# Antibody changes against a Nocardia DUF3558 protein

A tryptophan on a β-strand was the landmark of this site on a DUF3558 domain-containing protein from Nocardia, a surface that mixed hydrophobic side chains with acidic and basic ones. The binder was an antibody Fv. All structures and binding effects described here were computed, and only experiments could confirm them.

Target sequence: MRTDVLRATMAAAAVALLAAGCGSTTEGEPTAAGSNTASTTRNLDEIEIFNPCSELSDEALESAGLDPSSKGVITDPPSGPSTWRVCNWTPSDKQFAIGVFSTSHTLEESRKNDDLTDFKDVTVGSREGLSFRDKSTPAGDGCYVAFAAEQGMFEISADWLRRGKRDVDICSIALDHAIELEPHLPK

Starting Fv: VH: EVQLVESGPALVKPTQTLTLTCSFSGFKSLKDLRSVSWIRQPPGKALEWLALIIDVRHMLYITYSSSLKTRLTISKDTSKSQVVLTMTNMDPVDTATYYCARNKYLFAFIYQYIDLWGRGTLVTVSS VL: QPVLTQPPSASGTPGQRVTISCSGSSSIMGRGEVSWYQQVPGTAPKLLIYGFDERQSGVPDRFSGSKSATSASLAISGLQSEDEADYYCAAFVNIDQLAIVFGGGTKLTVL

Computed backbone of the complex, before any changes:
């Protein structure tokens, strides 16, 4: 049984590969039998994803040092399919913002994304994770820590909100908050 | 040199659909096209925001002015370095100069400002 | 609908200091960053100030910005005749979606 599908944004990838020649290899050369896997194609739009904007409790946020009243909705469509749901919060001193990115996209996709850089393996509680930056963000200004979930992936971003308070590694801030929030996010 | 150029019809009849294109020149990086707004200004009146499109990693985030959202569609073609705005059912009150603008992150994608404006294009919706 | 409020007009004589206010709710001022734009009649707006008080490259230092809990201000010291223009404040806000809110604009006359 085999599968697989393209994401709207990365058609080539998802589907693709699937692709591997369909089935179809010539009989003389073994191939790979990879072409007839379960056809269940991962349709990102049909995967129900956790909504951090409504499902993270005030207690979870406060335990991570975040002010629940600082919630900013980045994307949380009230209905219809969504491959991302994203909210952010700040600590009370507003030195940085912490984003919680809930998605049906995967950690493997992040590893292959040419817009990301400075990949480092990290540990988030009991989950294996990945630290990285967006190439378009100057080094030191922001960082992401991501880890896998059954739905796909969570990412915790950290971004400075104040010029001049940059003595701490922003990736350490992202990791610390990922560790604090991970117990409140689905497996 | 980095420039934004709006293009589209100068004259539109009532009920027609307006299509405007914002072309970016001097930009070869995906990050230069991450966040774009459309703004309009009726003659002698204030600036009014219409639509925003942001490319945040794998997420294409689009928002519209709440009063106009049923009439607006914004899209982005990074291969052509273009952003397109469509506005349906034009009315004489929609006569305005239409601007495209690039937004820049101050600290994170939720804290932005407009750093570059196009010259604008006047669209008249005539009798 | 979030609103930023500016006085419709302001005036001063050359050499004076003029301040233009931009007021909004605490949700706008606490969640967004204010920027200021100058629009000379017949031209597109251009950025003066971002992040409440950061001056864009090439803007004379007689332009400055400041903030309080519910307002932002643009100050122009040493007023000059070429400062006669319309001035807009704006904020990116995130209440139920990311949006840009413009103030109504202030027409500055140099007497």
């Amino acid at each position: 049984m085999r599968t697989d599908v393209l994401r709207a944004t990365m058609a080539a990838a998802a589907v693709a590969l699937l692709a591997a020649g369909c089935g179809s290899t010539t009989e003389g050369e073994p191939t790979a039998a990879g072409s007839n896997t379960a056809s269940t194609t991962r349709n990102l739009d049909e995967i129900e994803i956790f909504n951090p904007c409504s499902e993270l409790s005030d207690e979870a946020l406060e335990s991570a040092g975040l002010d629940p009243s600082s919630k900013g909705v980045i994307t949380d469509p009230p209905s219809g399919p969504s491959t991302w749901r994203v909210c952010n919060w700040t600590p009370s001193d507003k030195q940085f913002a912490i984003g919680v990115f809930s998605t049906s996209h995967t950690l493997e996709e992040s590893r292959k994304n040419d817009d990301l850089t400075d990949f480092k393996d990290v540990t988030v509680g009991s989950r294996e994770g990945l630290s990285f930056r967006d190439k378009s963000t100057p080094a030191g200004d922001g960082c992401y820590v991501a880890f896998a979930a059954e739905q796909g992936m969570f990412e915790i971003s950290a971004d400075w909100l104040r010029r001049g308070k940059r003595d701490v590694d922003i990736c350490s801030i992202a990791l610390d908050h990922a560790i604090e929030l991970e117990p409140h996010l689905p497996k | 040199e980095v420039q934004l150029v709006e293009s589209g019809p100068a004259l539109v009849k009532p009920t027609q659909t307006l299509t405007l294109t914002c072309s970016f020149s001097g930009f070869k990086s995906l990050k230069d096209l991450r966040s774009v707004s459309w703004i309009r200004q009726p003659p002698g009146k204030a600036l009014e925001w219409l639509a925003l499109i942001i490319d945040v990693r794998h997420m294409l985030y689009i928002t519209y002015s709440s009063s106009l959202k049923t009439r607006l569609t914004i899209s982005k073609d990074t291969s052509k370095s273009q952003v397109v705005l469509t506005m349906t059912n034009m009315d004489p009150v929609d006569t305005a100069t239409y601007y495209c603008a690039r937004n820049k992150y101050l600290f994170a994608f939720i804290y932005q400002y407009i750093d570059l404006w196009g010259r604008g294009t006047l669209v008249t919706v005539s009798s | 609908q979030p609103v930023l409020t500016q006085p419709p007009s302001a005036s001063g004589t050359p050499g004076q200091r003029v301040t233009i206010s931009c007021s909004g709710s605490s949700s706008i001022m606490g969640r967004g960053e204010v920027s200021w734009y100058q629009q000379v009649p017949g031209t597109a707006p251009k950025l003066l100030i971002y992040g409440f008080d950061e001056r864009q490259s090439g803007v004379p230092d007689r332009f400055s910005g400041s903030k309080s809990a519910t307002s932002a201000s643009l100050a122009i010291s040493g007023l000059q005749s070429e400062d006669e223009a319309d001035y807009y404040c704006a904020a990116f806000v995130n209440i139920d979606q990311l949006a840009i809110v413009f103030g109504g604009g202030t027409k500055l006359t140099v007497l």

Binder residues carry the prefix H: (heavy chain) or L: (light chain), and target residues have none. Numbering runs sequentially along each chain rather than following an antibody scheme. Each candidate was compared with the parent sequence, the best design up to that point.

## H:K31L

H:Lys31, in CDR-H1, had no stable contact with the target. With leucine there, predicted binding was essentially unchanged, and the parent sequence was kept. H:Leu31 packed against Ser136, but packing on His105, Trp160 and Phe101 disappeared elsewhere, perhaps cancelling the gain.

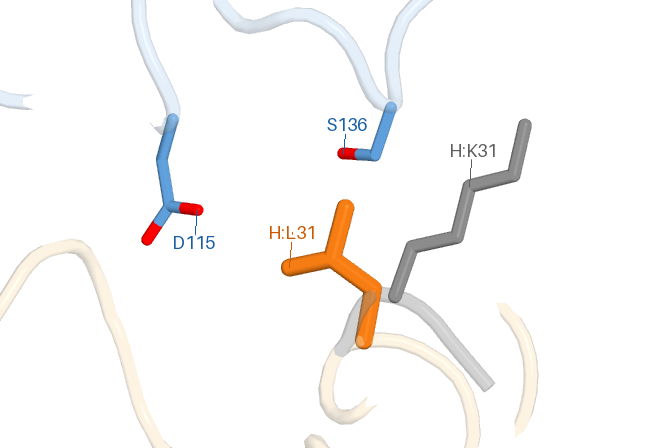
H:K31L near Asp115 and Ser136, with the old side chain gray, the new one orange and target residues blue. Here and below, any dashes link polar atoms that lie close in one sampled model; the description keeps to bonds found in a majority of the models.

## H:A108P, L:R31Y and L:E54Y

H:Ala108 in CDR-H3 rested on Asp159, L:Arg31 in CDR-L1 hydrogen-bonded to the backbone of Ser69 and Lys71, and L:Glu54 in CDR-L2 formed a salt bridge with Arg163. The candidate was about as likely to bind as the parent sequence, by the model, and was set aside.

In a shifted pose, H:Pro108 grazed Tyr144 and Asp159, L:Tyr31 brushed Lys94, and L:Tyr54 found no lasting partner. The lost polar contacts may have been dispensable, or offset by a new backbone hydrogen bond between H:Arg57 and Trp84.

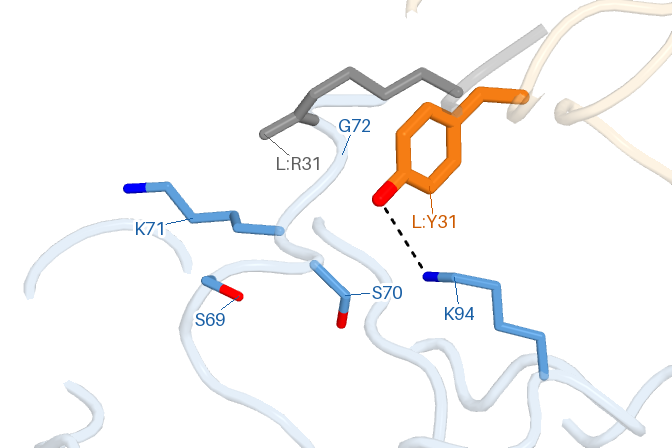
L:R31Y beside Ser69, Ser70, Lys71 and Lys94.

## H:A108R

Arginine replaced the small alanine that packed on Asp159. The change was computed to be neutral and was not retained. H:Arg108 made a salt bridge with Asp159 and hydrogen bonds to Thr137 and Tyr144, but the pose moved and H:Tyr61 lost its hydrogen bond to the Ile74 backbone. That loss, and the cost of stripping water from charged groups, may have absorbed the benefit.

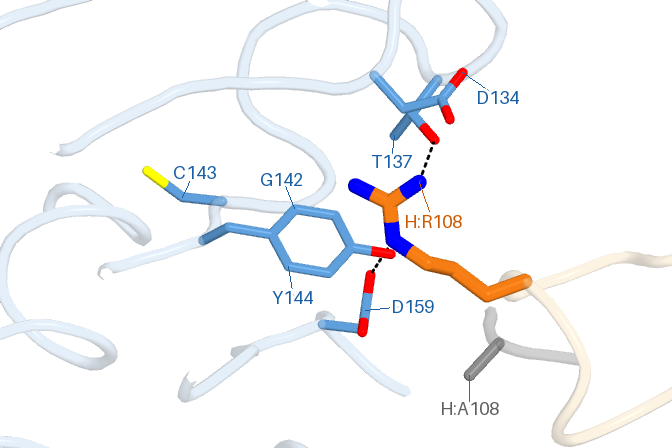
H:A108R among Asp134, Thr137, Tyr144 and Asp159.

## H:L106F, L:Y50H and L:N94D

Neither H:Leu106 in CDR-H3 nor the framework residue L:Tyr50 touched the target consistently. L:Asn94, in CDR-L3, packed on Gly72 and Val73 and hydrogen-bonded to the Val73 backbone. Predicted binding was improved, and all three changes entered the parent sequence.

L:Asp94 stayed on Gly72 and paired with Val73 backbone to backbone, while H:Phe106 and L:His50 made no steady contacts. As the pose adjusted, L:Glu54 gained a salt bridge with Arg162, H:Phe107 left Trp160 and Leu161, and H:Arg34 lost its hydrogen bond to Ser136. The fit may have improved overall, but no single change could be credited.

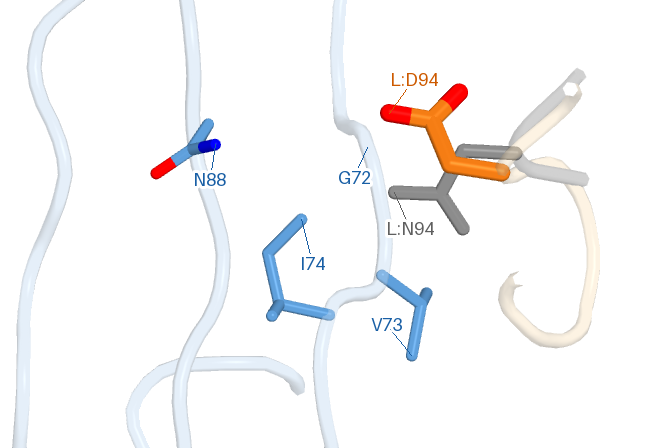
L:N94D alongside Gly72, Val73 and Ile74.

## H:Y111I, L:G30T and L:G51A

H:Tyr111 in CDR-H3 lay against Leu161. L:Gly30 in CDR-L1 had no regular partner, and L:Gly51 in CDR-L2 hydrogen-bonded through its backbone to Arg162. Together the changes were expected to reduce affinity, so they were dropped.

L:Ala51 kept the backbone bond and L:Thr30 added no contact, but H:Ile111 no longer reached Leu161. The pose shifted, with further losses at Ser70, Gly72 and Ile74. The shorter side chain was a plausible cause, though replacing two flexible glycines could also have strained the loops.

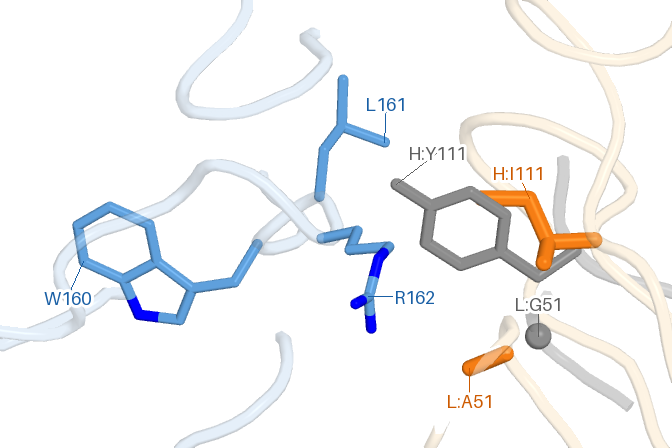
H:Y111I and L:G51A with Trp160, Leu161 and Arg162.

## H:R57S

H:Arg57, in CDR-H2, packed on Leu116 and Tyr144 and formed a salt bridge with Glu155. Serine made the design far less likely to bind, by the model, and was rejected. No reliable pose emerged. Serine has neither arginine's reach nor its charge, so this lone change suggested that H:Arg57 anchored the interface.

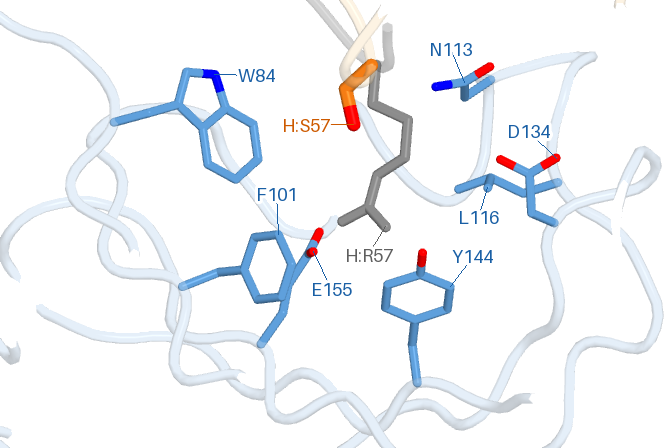
H:R57S amid Trp84, Leu116, Tyr144 and Glu155.

## H:L60F and H:F109R

H:Leu60 in CDR-H2 lacked a persistent contact, whereas H:Phe109 in CDR-H3 packed on Ile74. The pair was computed to be strongly unfavorable, and the parent sequence stood. The complex could not be placed with confidence. A charge against hydrophobic Ile74 was the likelier problem, although the bulkier H:Phe60 could not be excluded.

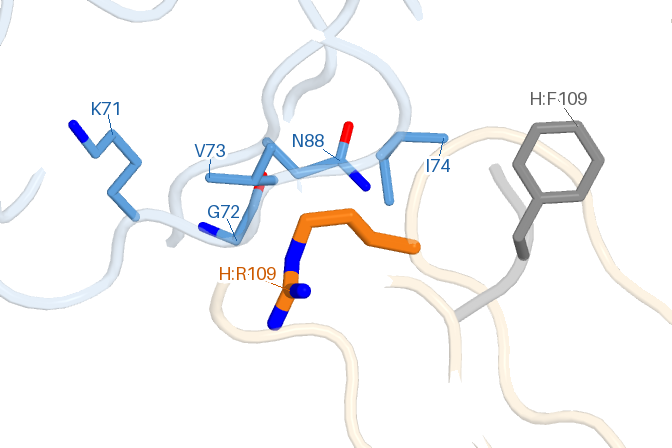
H:F109R, overlaid on the parent sequence's pose, near Val73, Ile74 and Asn88.

## H:F107V and H:A108S

In CDR-H3, H:Phe107 now packed on Asp159, and H:Ala108 only skimmed residues including Ile74, Asn88 and Phe101. Predicted binding stayed about level, and neither change was kept. Despite a shift in pose, H:Val107 still met Asp159 and H:Ser108 remained in light contact. The aromatic ring seemed unnecessary here.

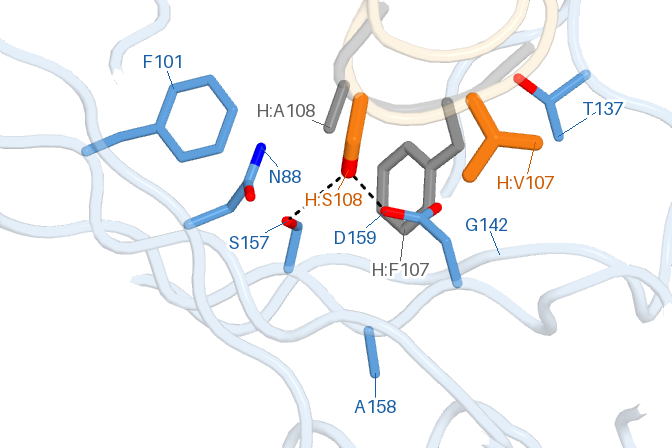
H:F107V and H:A108S near Asn88, Phe101 and Asp159.

## H:L60N and L:D94A

H:Leu60 still had no steady partner, while L:Asp94 touched Gly72 and shared a backbone hydrogen bond with Val73. These changes were expected to enhance affinity, and both were carried forward.

L:Ala94 preserved the bond, which needs no particular side chain, and packed on Val73 as well as Gly72. A methyl group probably suited this nonpolar spot better than a carboxylate. H:Asn60 made no stable contact, but an indirect contribution remained possible.

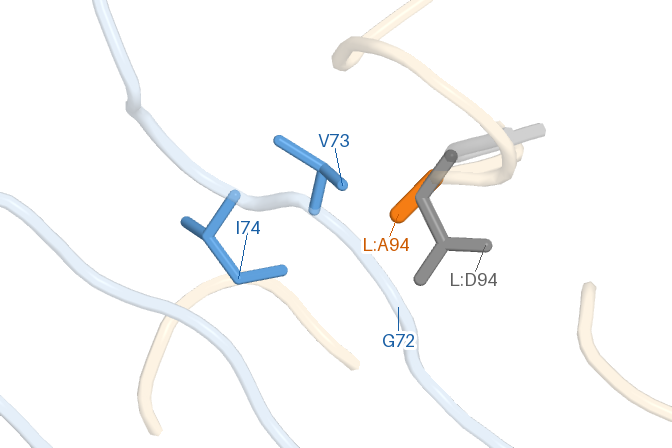
L:D94A against Gly72, Val73 and Ile74.

## H:M59D and H:F107V

H:Met59 in CDR-H2 packed on Trp84, and H:Phe107 by now only grazed Tyr144 and Asp159. The combination was computed to be favorable and became the parent sequence.

H:Asp59 kept the Trp84 packing, touched Arg2, and hydrogen-bonded to Thr83, Trp84 and His105. In the altered pose, H:Val107 packed on Asp159 and H:Phe109 reached Phe101. Aspartate accepts hydrogen bonds far better than methionine, making it the likelier source of the gain, though it was never tested alone.

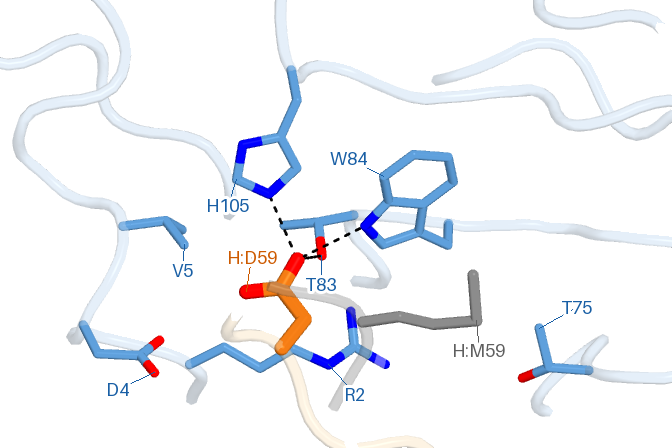
H:M59D among Arg2, Thr83, Trp84 and His105.

## H:R57Q and L:D96V

H:Arg57 at this stage packed on Trp84 and Tyr144 and paired with Glu155, while L:Asp96 in CDR-L3 brushed Val73. Predicted binding was reduced, and the candidate was discarded.

L:Val96 touched Val73 just as lightly. H:Gln57 held on to Trp84 but lost Tyr144, and a neutral hydrogen bond to Glu155 replaced the salt bridge. Glutamine therefore appeared to be only a partial substitute, consistent with a need for both length and charge.

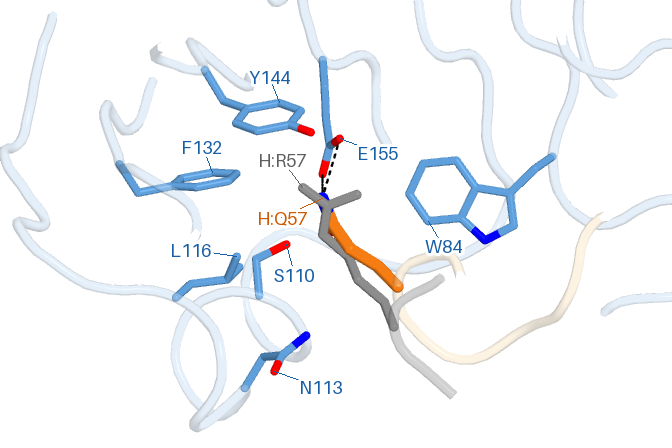
H:R57Q with Trp84, Tyr144 and Glu155.

## H:H58N

H:His58, in CDR-H2, had initially packed on Trp84, His105 and Asn113 but no longer held any steady contact. With asparagine, the design was more likely to bind, by the model, and the change was adopted.

H:Asn58 itself only grazed Asp115. However, H:Arg57 gained a salt bridge with Asp134, and H:Tyr61 formed hydrogen bonds to Thr83 and the Trp84 backbone, while L:Arg31 lost its bond to the Ser70 backbone. The smaller residue may have let its neighbors settle more closely.

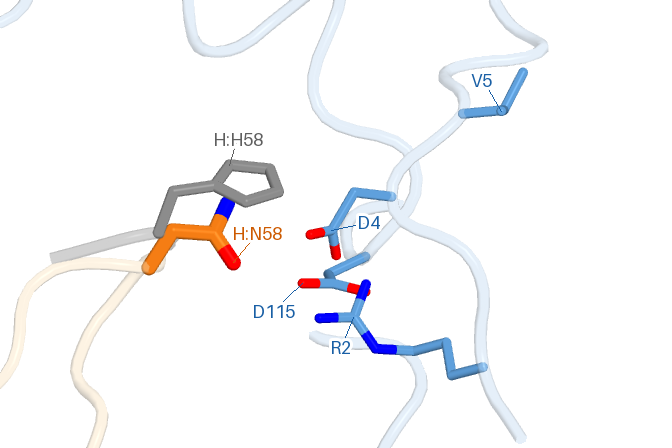
H:H58N near Arg2, Asp4 and Asp115.

## H:V107I

H:Val107, which packed on Asp159, was lengthened to isoleucine. The change was expected to leave affinity much the same, so valine stayed. H:Ile107 also reached Trp160 and Leu161, but the pose moved and H:Phe106 lost the packing it had acquired on Arg162. One contact was apparently traded for another.

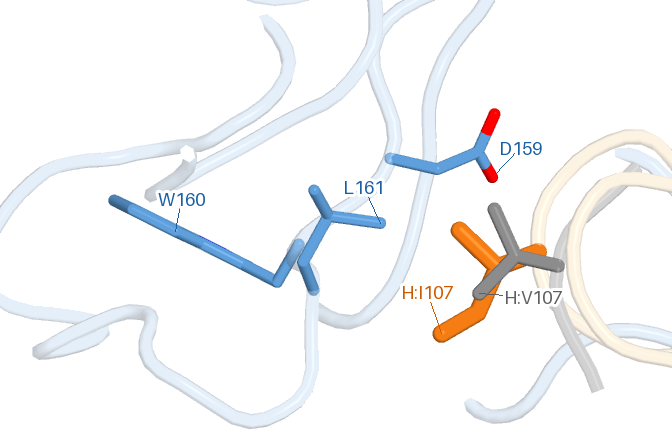
H:V107I beside Asp159, Trp160 and Leu161.

## H:R57V, H:N58R and H:Y111L

H:Arg57 bridged Asp134 and Glu155 while packing on Trp84 and Tyr144. H:Asn58 skimmed Asp115, and H:Tyr111 rested on Leu161. Predicted binding was sharply reduced, and the parent sequence was retained.

No dependable pose was found. Removing H:Arg57 probably mattered most, given the serine result, and an arginine one position along did not rescue the design. The other two changes may have added to the damage.

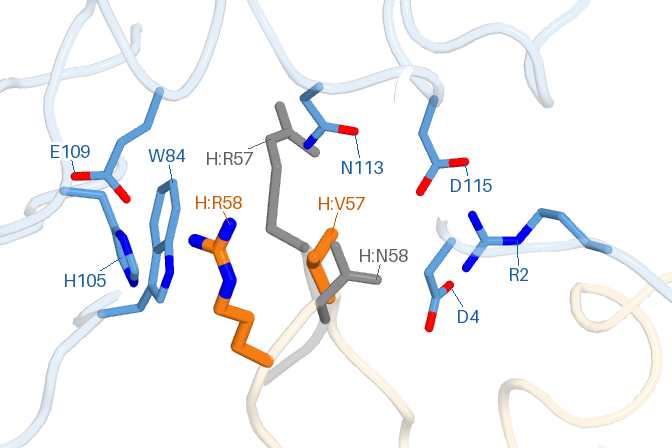
H:R57V and H:N58R, overlaid on the parent sequence's pose, near Trp84, His105, Asn113 and Asp115.

## The resulting design

The best design was the H:H58N candidate, which also carried H:M59D, H:L60N, H:L106F, H:F107V, L:Y50H and L:N94A. It had a confidently modelled interface and was predicted to bind far better than the starting Fv.

Final Fv: VH: EVQLVESGPALVKPTQTLTLTCSFSGFKSLKDLRSVSWIRQPPGKALEWLALIIDVRNDNYITYSSSLKTRLTISKDTSKSQVVLTMTNMDPVDTATYYCARNKYFVAFIYQYIDLWGRGTLVTVSS VL: QPVLTQPPSASGTPGQRVTISCSGSSSIMGRGEVSWYQQVPGTAPKLLIHGFDERQSGVPDRFSGSKSATSASLAISGLQSEDEADYYCAAFVAIDQLAIVFGGGTKLTVL

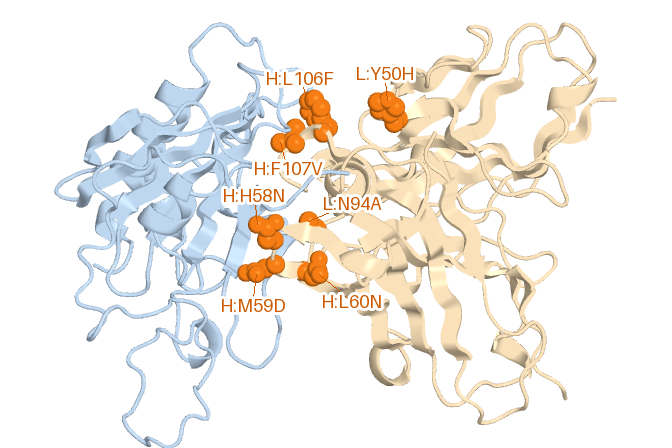
The final complex, with the target pale blue, the binder pale orange and side chains that differ from the start as orange spheres.

## What this target wanted from a binder

Above all, the predictions favored a long, positive side chain at H:Arg57, pairing with Asp134 and Glu155 and lying against Trp84 and Tyr144. Around it they favored a compact H:Asn58 and hydrogen-bonding partners for Thr83 and Trp84, supplied by H:Asp59 and H:Tyr61. H:Arg34 added another salt bridge to Asp134.

The favored designs also kept aromatic rings at H:Phe109, on Ile74 and Phe101, and at H:Tyr111, on Leu161. A small L:Ala94 suited backbone pairing with Val73. Positions H:107 and H:108 tolerated several side chains, and extra contacts there brought no clear predicted gain.

The predictions argued most clearly against replacing H:Arg57. They also disfavored a charge at H:109 and an aliphatic residue at H:111, although those were only tested alongside other changes.